# Designing a minibinder against the exposed strand edge of a CheY-like protein

A strand at the edge of a protein sheet offers a binder two things at once: backbone groups free to hydrogen-bond, and a row of side chains to pack against. The site here has both, but its surroundings are mixed. Greasy leucines and a valine line the strand, acidic residues crowd the loops on one side, and a pair of arginines sits on a nearby helix. A binder must add its own strand to the sheet, cover the greasy patch, and put the right charge in each place.

The target is a CheY-like chemotaxis protein from Amorphus, a relative of the receiver domains that relay signals in bacteria. Everything below is computed, not measured: the structures are models, and each binding change reflects how a structure prediction model scores that variant's interface.

Target sequence: MAPFKILMCDDEAEIVEELSEFFNEHGWEVRLCHNTVDAKRLLVEGPRPDLLLTDLRLDDRDGTSLIAFAQALPKEMRPQLHAIMTGYVIEDTTADDLGADVLYLKPVDPVALLNDVERRLAI

The binder is a 68-residue minibinder, and this is the first baseline.

Starting design: MSILEKLKEALKKFPIYRSVEYEDNRVIVYVARSKDAKARYKIAFAVRDILKENGLPGVTIIIEIAKQ

Predicted structure:
Amino acid sequence: MAPFKILMCDDEAEIVEELSEFFNEHGWEVRLCHNTVDAKRLLVEGPRPDLLLTDLRLDDRDGTSLIAFAQALPKEMRPQLHAIMTGYVIEDTTADDLGADVLYLKPVDPVALLNDVERRLAI
Amino acid sequence: MSILEKLKEALKKFPIYRSVEYEDNRVIVYVARSKDAKARYKIAFAVRDILKENGLPGVTIIIEIAKQ
Repeated sequence: MAPFKILMCDDEAEIVEELSEFFNEHGWEVRLCHNTVDAKRLLVEGPRPDLLLTDLRLDDRDGTSLIAFAQALPKEMRPQLHAIMTGYVIEDTTADDLGADVLYLKPVDPVALLNDVERRLAI
Repeated sequence: MSILEKLKEALKKFPIYRSVEYEDNRVIVYVARSKDAKARYKIAFAVRDILKENGLPGVTIIIEIAKQ
């Protein structure tokens, strides 16, 4: 069975590294990015991720503009599942979380996250 | 009243609310898709407030679009 692929986008390197290691240990192929420009480039270049997981507070734009970009891609380039992780304070919330399939409110237990995304991707 | 019953009662007021589960140290709220970008966040914070008030601050909160 081919491994699940995640594109993980967050500007907090320590959190991303820990979560990346966890997913990798559980058989996922992980690609990391820290800003929207790199994320969009990776989505276009491929390979297509099964999961796009992004934070709303990504440096050059909030994560929901990335979701809109990903949802507009041709089907063969489009992630299967679009997820947002967001922090406690979201009063400056983007209007563009409408394309996301799931929202995880930080802090997120890595085990709970992995189980939920695998459930949603499973056959 | 159990935590699950408290959650169901509080969440009924949200038009996009469909159902809620609590298991394995996580709460999953299933919702309809909405054009109101803040609708899911309002639900997430309502859940967080209820969990905090009931001594469960470490429970993971997940808001998912219900399958059609």

In the starting model, the binder's third strand lies along the target's edge strand. Binder Ile61, Ile63 and Ile65 pair backbone to backbone with target Leu105, Leu103 and Asp101. The binder's second helix covers the neighboring surface with Tyr41, Phe45 and Arg48. Each candidate below changes the current baseline, and replaces it only if it is predicted to bind better.

1. Against the baseline, A37K likely loses on binding, so the baseline stays. Ala37 sits on helix 2 and packs against target Ala95. The new lysine reaches acidic ground instead, with a salt bridge to Asp97 and a hydrogen bond to the backbone of Asp92. That is sensible pairing of opposite charges, but the whole binder also shifts to a different pose. The local gain may simply not pay for the move.

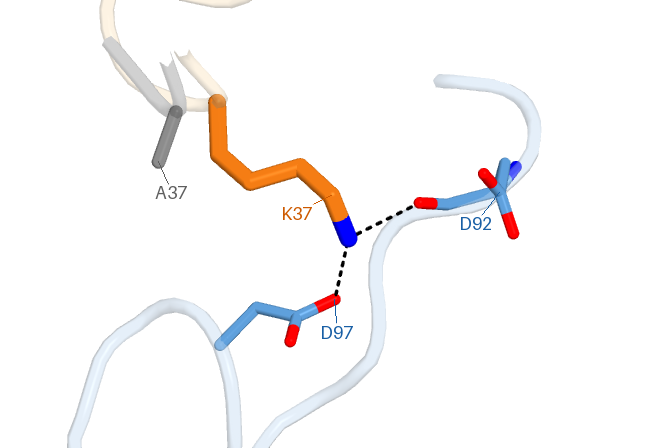
Close-up of A37K, with the old binder laid onto the new pose: the old side chain is gray, the new one orange, and target residues Asp92 and Asp97 are blue. The close-ups each come from a single predicted structure, whose polar contacts are dashed; the text goes by what most predictions agree on, which may be fewer bonds.

2. For R48L, predicted binding to the target is far lower, and the baseline is kept. Arg48, on helix 2, packs along target Tyr88 and Leu105. With leucine there, the model no longer settles on a reliable placement, so there are no new contacts to read. Leucine is shorter and carries no charge, and this spot probably needs something arginine has and leucine lacks.

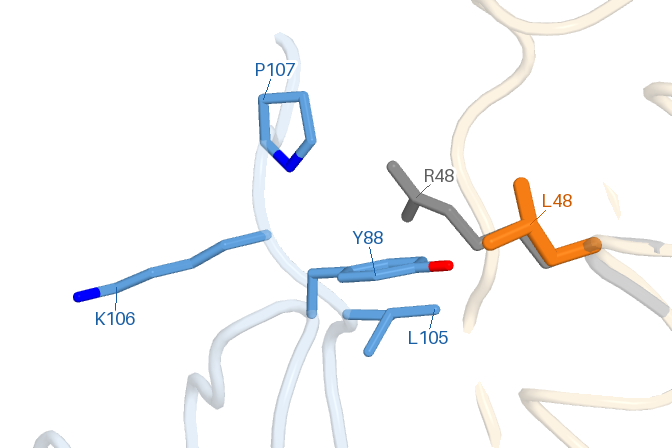
Close-up of R48L, with the variant laid onto the earlier design's pose, showing target residues Tyr88, Leu105, Lys106 and Pro107.

3. The K35R, I63M candidate's predicted binding falls far short of the baseline, which carries on unchanged. Lys35 is a loop residue that only grazes target Leu98. Ile63 is central to strand 3, where it pairs with the backbone of Leu103 and packs against its side chain. The variant gives no trustworthy pose. Methionine lacks isoleucine's branched shape, which suits a strand, so I63M is the likelier culprit, though the two swaps were not separated.

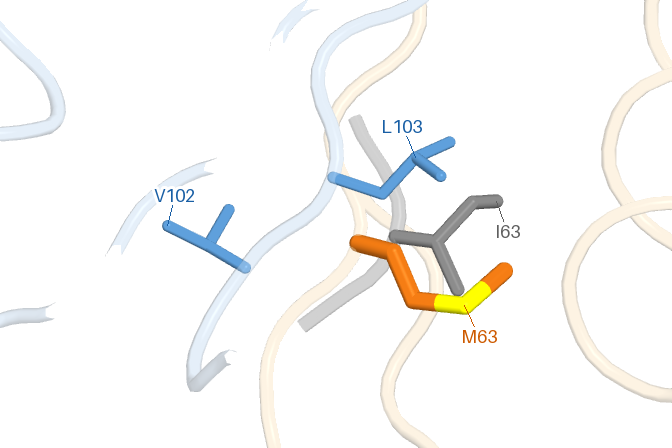
Close-up of I63M, with the variant laid onto the earlier design's pose, showing target residues Val102 and Leu103.

4. S34L, A44E and F45M vs. the baseline: much weaker, by prediction, so the baseline holds. Ser34 lies in a loop beside target Leu98, Ala44 lightly touches Leu103 and Leu105 from helix 2, and Phe45 packs on Tyr88. With all three changed, the predicted placement falls apart. One plausible cause is A44E, which sets a negative charge beside two leucines, but the trio can't be untangled.

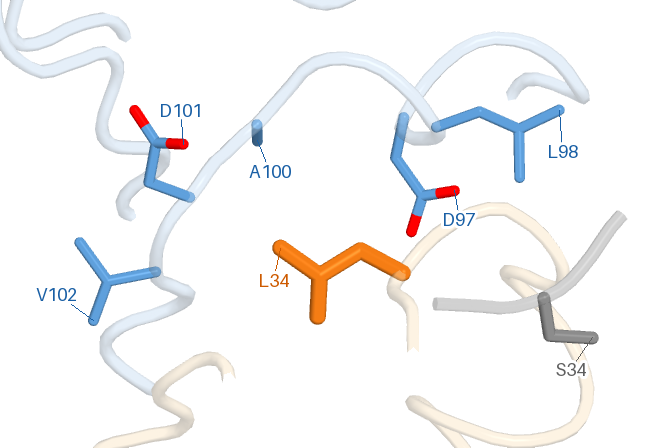
Close-up of S34L, with the variant laid onto the earlier design's pose, showing target residues Asp97, Leu98, Ala100, Asp101 and Val102.

5. Of the two, the baseline and the R26A, K52R candidate, the better predicted binder of the target is the candidate, which becomes the new baseline. Arg26, on strand 2, sits close to target Arg119, two positive charges side by side. Alanine removes that clash and leaves only a light touch on Ala112. Lys52, on helix 2, has no steady contact with the target before or after the swap. Relief from the like charges is the natural inference, though the swaps came together.

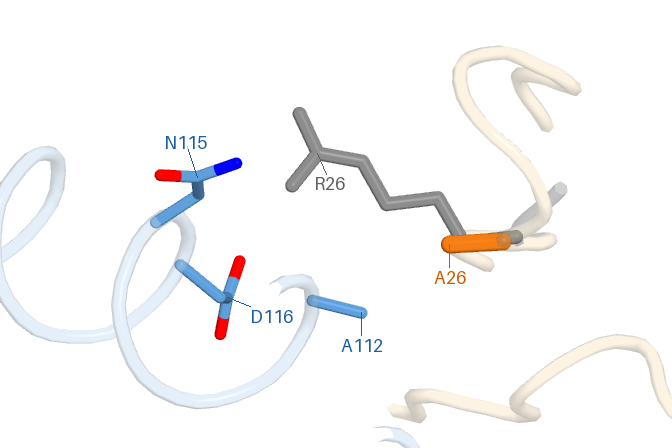
Close-up of R26A, showing target residues Ala112, Asn115 and Asp116.

6. Against the baseline, K38A with I63S likely loses on binding, and by a wide margin; nothing is carried forward. Lys38 brushes target Ile90 and Glu91 from helix 2, while Ile63 holds its place against Leu103. The model finds no dependable pose for the pair. Serine is small and polar, a poor stand-in for isoleucine against a leucine, which may explain much of the drop.

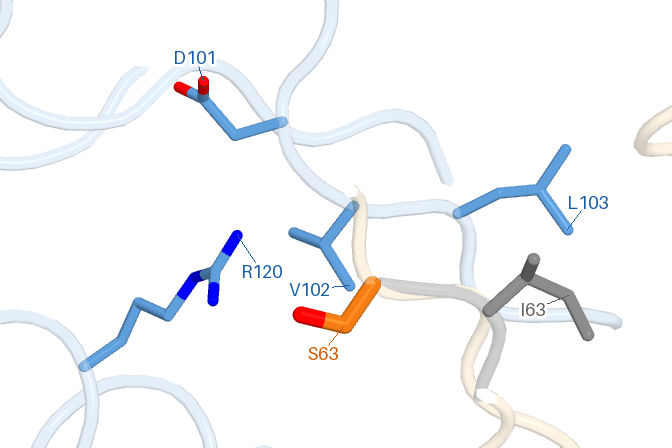
Close-up of I63S, with the variant laid onto the earlier design's pose, showing target residues Asp101, Val102, Leu103 and Arg120.

7. For I61V, predicted binding to the target is higher, and valine joins the baseline. Residue 61 is on strand 3, and both side chains do the same job there: backbone pairing with target Leu105 and packing against it. The differences appear elsewhere, where Asn25 gains a hydrogen bond to Asp109 and Tyr41 now packs on Val89. Valine keeps the branched, greasy character while being slightly smaller, which may let the neighbors settle better.

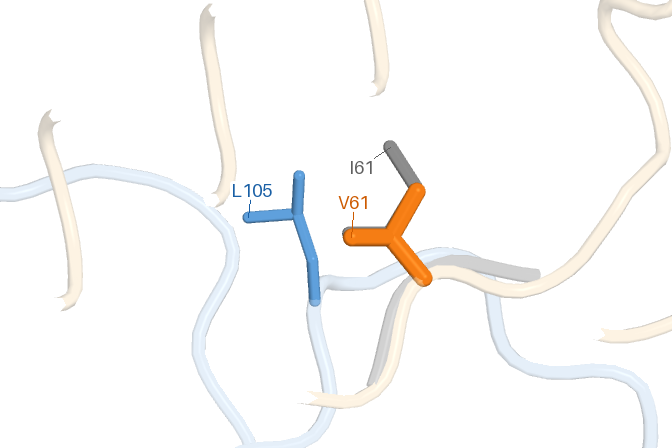
Close-up of I61V, showing target residue Leu105.

8. The A37I, K38P, A44Q candidate's predicted binding is far below the baseline's, so the baseline remains. All three residues are on helix 2. Ala37 skims the loop from target Thr94 to Leu98, Lys38 packs on Glu91, and Ala44 lightly touches Leu103 and Leu105. The variant has no reliable pose. Proline tends to disrupt a helix, which makes K38P a strong suspect, but no candidate tests it alone.

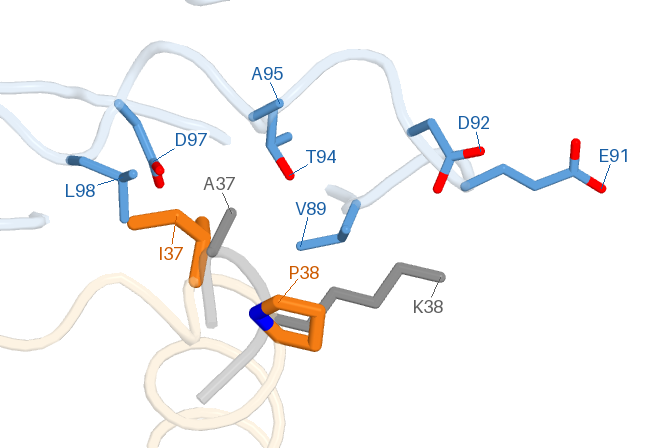
Close-up of A37I and K38P, with the variant laid onto the earlier design's pose, showing target residues Val89, Glu91, Asp92, Thr94, Ala95, Asp97 and Leu98.

9. I28N, Y41R and I65F vs. the baseline: roughly equivalent, by prediction, and the baseline stays. Asn28 gains a hydrogen bond to target Asp116. At 41, tyrosine's packing on Thr86, Val89, Asp97 and Leu103 and its hydrogen bond to Asp97 give way to arginine's packing on Leu56 and a salt bridge with Asp97. Phe65 still packs on Asp101, but the strand's backbone bonds to Asp101 and Arg120 are lost. The gains and losses seem to cancel.

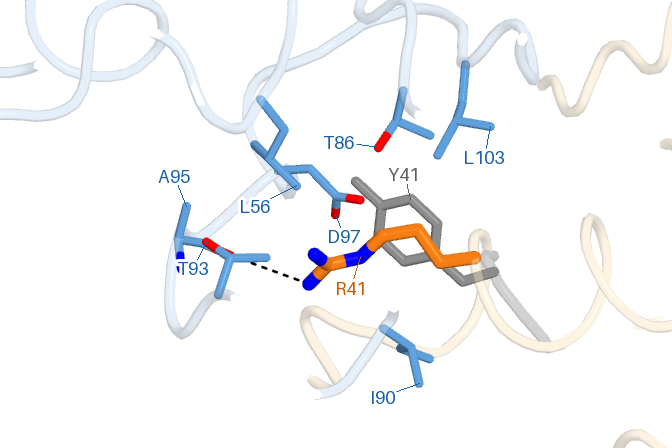
Close-up of Y41R, showing target residues Leu56, Thr86, Ile90, Thr93, Ala95, Asp97 and Leu103.

10. Of the two, the baseline and the L7I, A37K, I63V candidate, the better predicted binder is the candidate, and all three swaps move into the baseline. Residue 7, on helix 1, has no steady target contact either way. Lys37 now packs on target Leu98, where alanine only skimmed the loop. Val63 keeps the backbone pairing with Leu103, though its side-chain packing there is no longer seen. A37K fared worse alone in an earlier background, so its effect appears to depend on context, and the credit here stays shared.

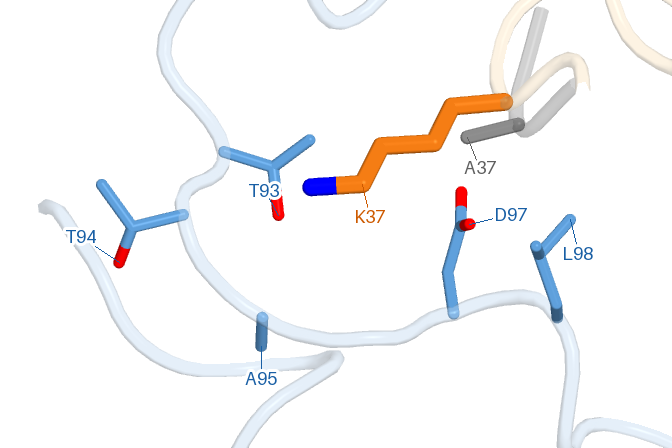
Close-up of A37K, showing target residues Thr93, Thr94, Ala95, Asp97 and Leu98.

11. Against the baseline, F45I likely loses on binding, so phenylalanine stays. Phe45, on helix 2, packs on target Tyr88, Val89 and Leu105. Isoleucine keeps only Leu105, although the binder's Arg48 picks up some packing on Tyr88. As a single swap this one is easy to read: the smaller side chain lacks the flat aromatic ring that probably suits Tyr88.

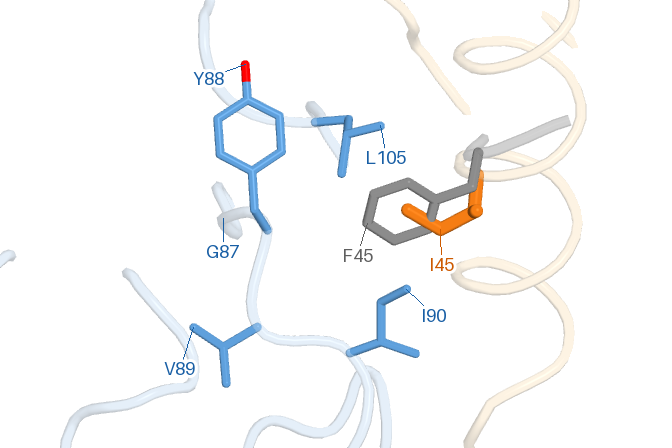
Close-up of F45I, showing target residues Gly87, Tyr88, Val89, Ile90 and Leu105.

12. For D36S, K37S and Y41K together, predicted binding to the target is far lower, and the baseline is unchanged. Asp36 grazes target Leu98 from a loop, and Lys37 packs on the same leucine. Tyr41 packs on Leu56, Thr86 and Leu103 and hydrogen-bonds to Asp97. No dependable pose survives. Losing tyrosine's ring could hurt, yet a candidate with arginine at 41 held level, so that loss can't be the whole story.

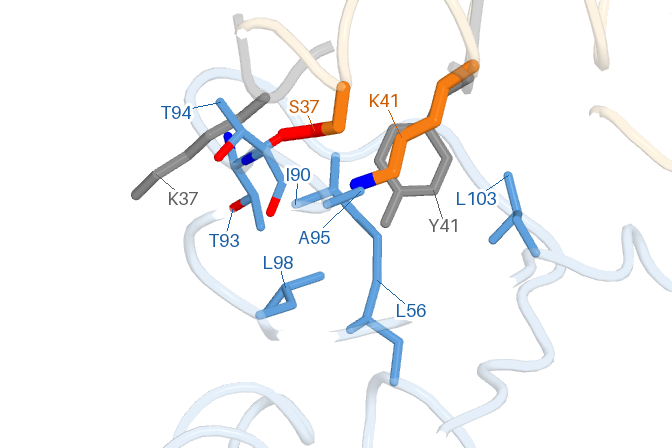
Close-up of Y41K and K37S, showing target residues Leu56, Ile90, Thr93, Thr94, Ala95, Leu98 and Leu103.

13. The V20A candidate's predicted binding parallels the baseline's, and the baseline is kept. Val20 is on strand 1, without steady target contact, and alanine is no different. A change this far from the interface would be expected to matter only through the binder's own fold, and the prediction shows little sign of that.

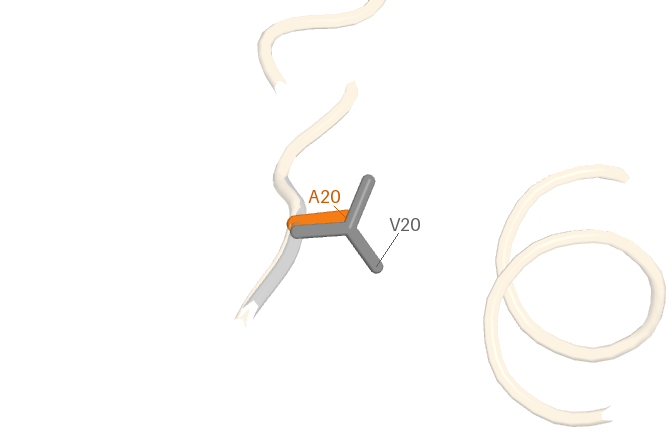
Close-up of V20A, with no target residue close enough to be drawn.

14. I62F and V63Y vs. the baseline: much weaker, by prediction, so neither is kept. Ile62 packs on target Tyr104 and Asp116, while its neighbor Val63 pairs with the backbone of Leu103. Both swaps put a bulky aromatic ring where a compact aliphatic side chain had been, and the predicted pose is lost. Excess size is the likely trouble, though which ring does the damage is unknown.

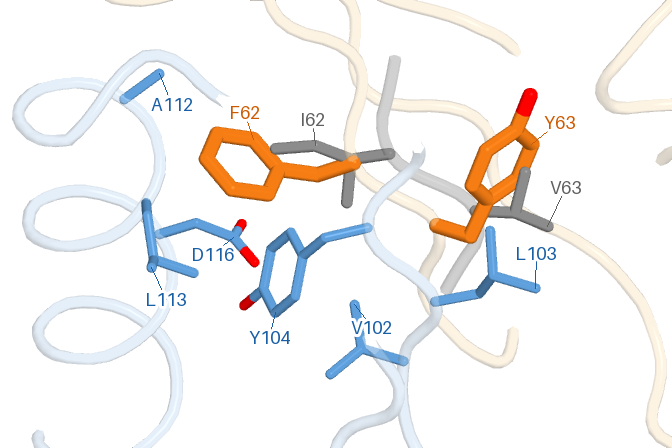
Close-up of V63Y and I62F, with the variant laid onto the earlier design's pose, showing target residues Val102, Leu103, Tyr104, Ala112, Leu113 and Asp116.

15. Of the two, the baseline and the Y30V, A46D candidate, the better predicted binder is the candidate, which becomes the baseline. Tyr30, on strand 2, barely reached target Arg119, and valine doesn't touch the target at all. Residue 46, on helix 2, makes no steady contact before or after. Elsewhere, Ile65 gains packing on Ala100, but Arg40, Thr60 and Glu64 each lose a contact. The contacts don't explain this improvement.

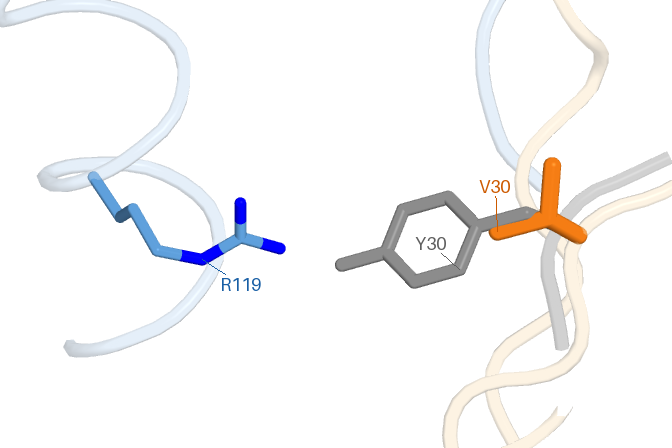
Close-up of Y30V, showing target residue Arg119.

16. Against the baseline, A26K, R48M and I65L together likely lose on binding, and heavily, so the baseline stands. A26K returns a positive charge to the neighborhood of target Arg119. R48M removes the charge from a side chain that packs on Leu105. Ile65 packs on Ala100 and Asp101 and pairs with Asp101's backbone, and leucine is less suited to a strand. No trustworthy pose remains, and any of the three could contribute.

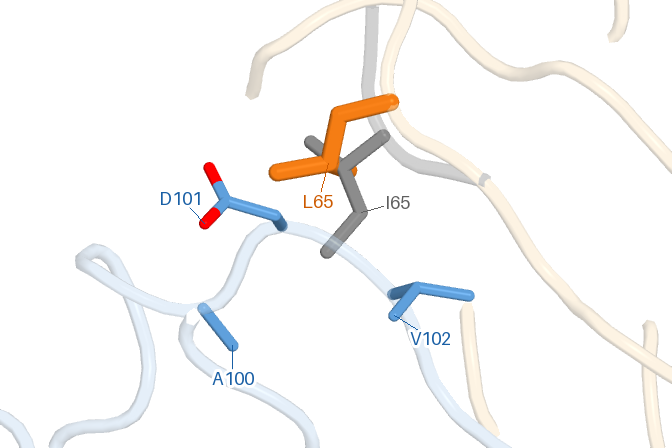
Close-up of I65L, with the variant laid onto the earlier design's pose, showing target residues Ala100, Asp101 and Val102.

17. For I28F, A44D and F45L, predicted binding to the target is far lower, and nothing changes in the baseline. Ile28 lightly touches target Asp116, Arg119 and Arg120. Ala44 sits near Leu103 and Leu105, and Phe45 packs on Tyr88 and Leu105. The model again finds no reliable placement. Aspartate brings a charge to a greasy spot, a probable handicap, but the swaps aren't separated.

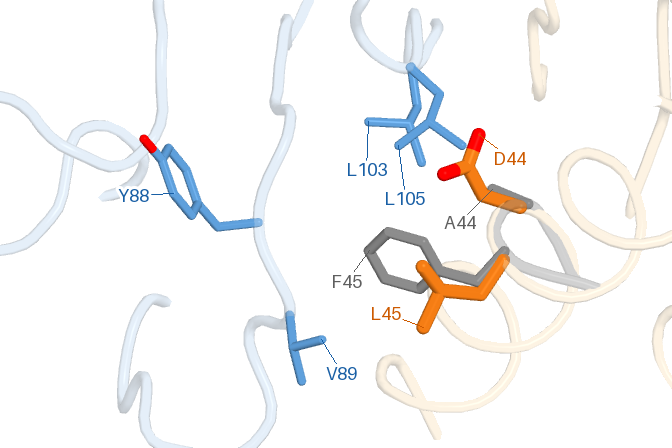
Close-up of F45L and A44D, with the variant laid onto the earlier design's pose, showing target residues Tyr88, Val89, Leu103 and Leu105.

18. The K35V, I62Y candidate's predicted binding falls far below the baseline's, which is kept. Val35 loses the slight touch that Lys35 had on target Leu98. Ile62 had packed on Tyr104 and Asp116; Tyr62 packs on Val89 instead, in a binder that has moved to a different pose. The larger, more polar tyrosine probably doesn't fit where isoleucine did, though K35V may play a part.

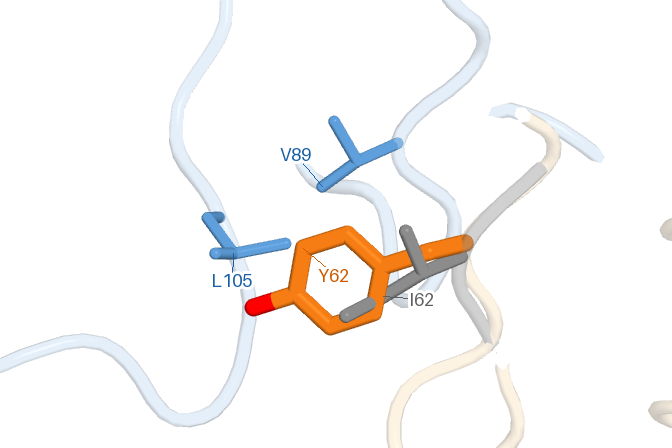
Close-up of I62Y, with the old binder laid onto the new pose, showing target residues Val89 and Leu105.

The overall best is therefore the candidate that introduced Y30V and A46D, on top of R26A, K52R, I61V, L7I, A37K and I63V. It is predicted to bind far better than the starting design, and the model is confident in its interface.

Final design: MSILEKIKEALKKFPIYRSVEYEDNAVIVVVARSKDKKARYKIAFDVRDILRENGLPGVTVIVEIAKQ

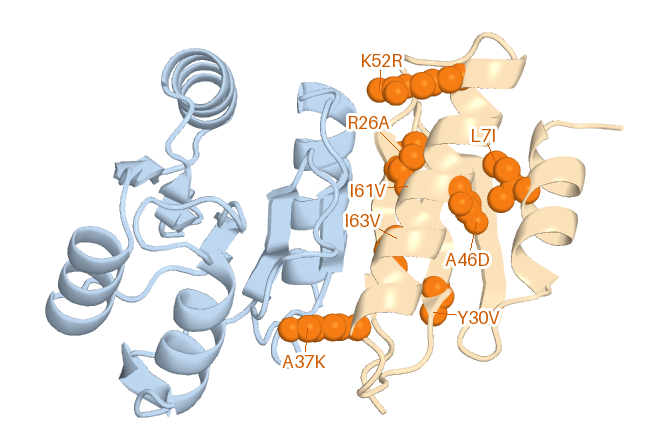
The whole final complex, with the target in pale blue, the binder in pale orange, and the side chains that differ from the start as orange spheres.

What does this target want from a binder? The predictions favor a strand laid along its edge, with compact, branched aliphatic side chains. Valine serves at 61, where it was tested alone, and at 63, where it arrived in company; serine, methionine and tyrosine at 63 all appeared in candidates that failed badly. Isoleucine is the safest choice at 62, since both aromatic replacements came with large losses. It also looks sound at 65, where phenylalanine came in a candidate that tied and leucine in one that fell far behind.

On helix 2, the predictions favor phenylalanine at 45, facing target Tyr88 and Leu105, and arginine at 48; each has a single swap behind it. Small alanine at 44 looks wise beside the two leucines, as glutamate, glutamine and aspartate all came in losing groups. Position 41 should reach Asp97. Tyrosine does so in the best design and arginine may serve, but lysine came in a candidate that failed.

Charge should follow the target's own. Arg33 and Arg40 reach toward the acidic loop around Asp97, and Glu64 pairs with Arg120, although none of these was varied. Lysine at 37 can join the acidic side, but its value depends on the rest of the design. Near Arg119, position 26 seems better without a positive charge. The things to avoid are bulky rings on the central strand, charges against the leucines, and, more tentatively, proline in the helix that covers them.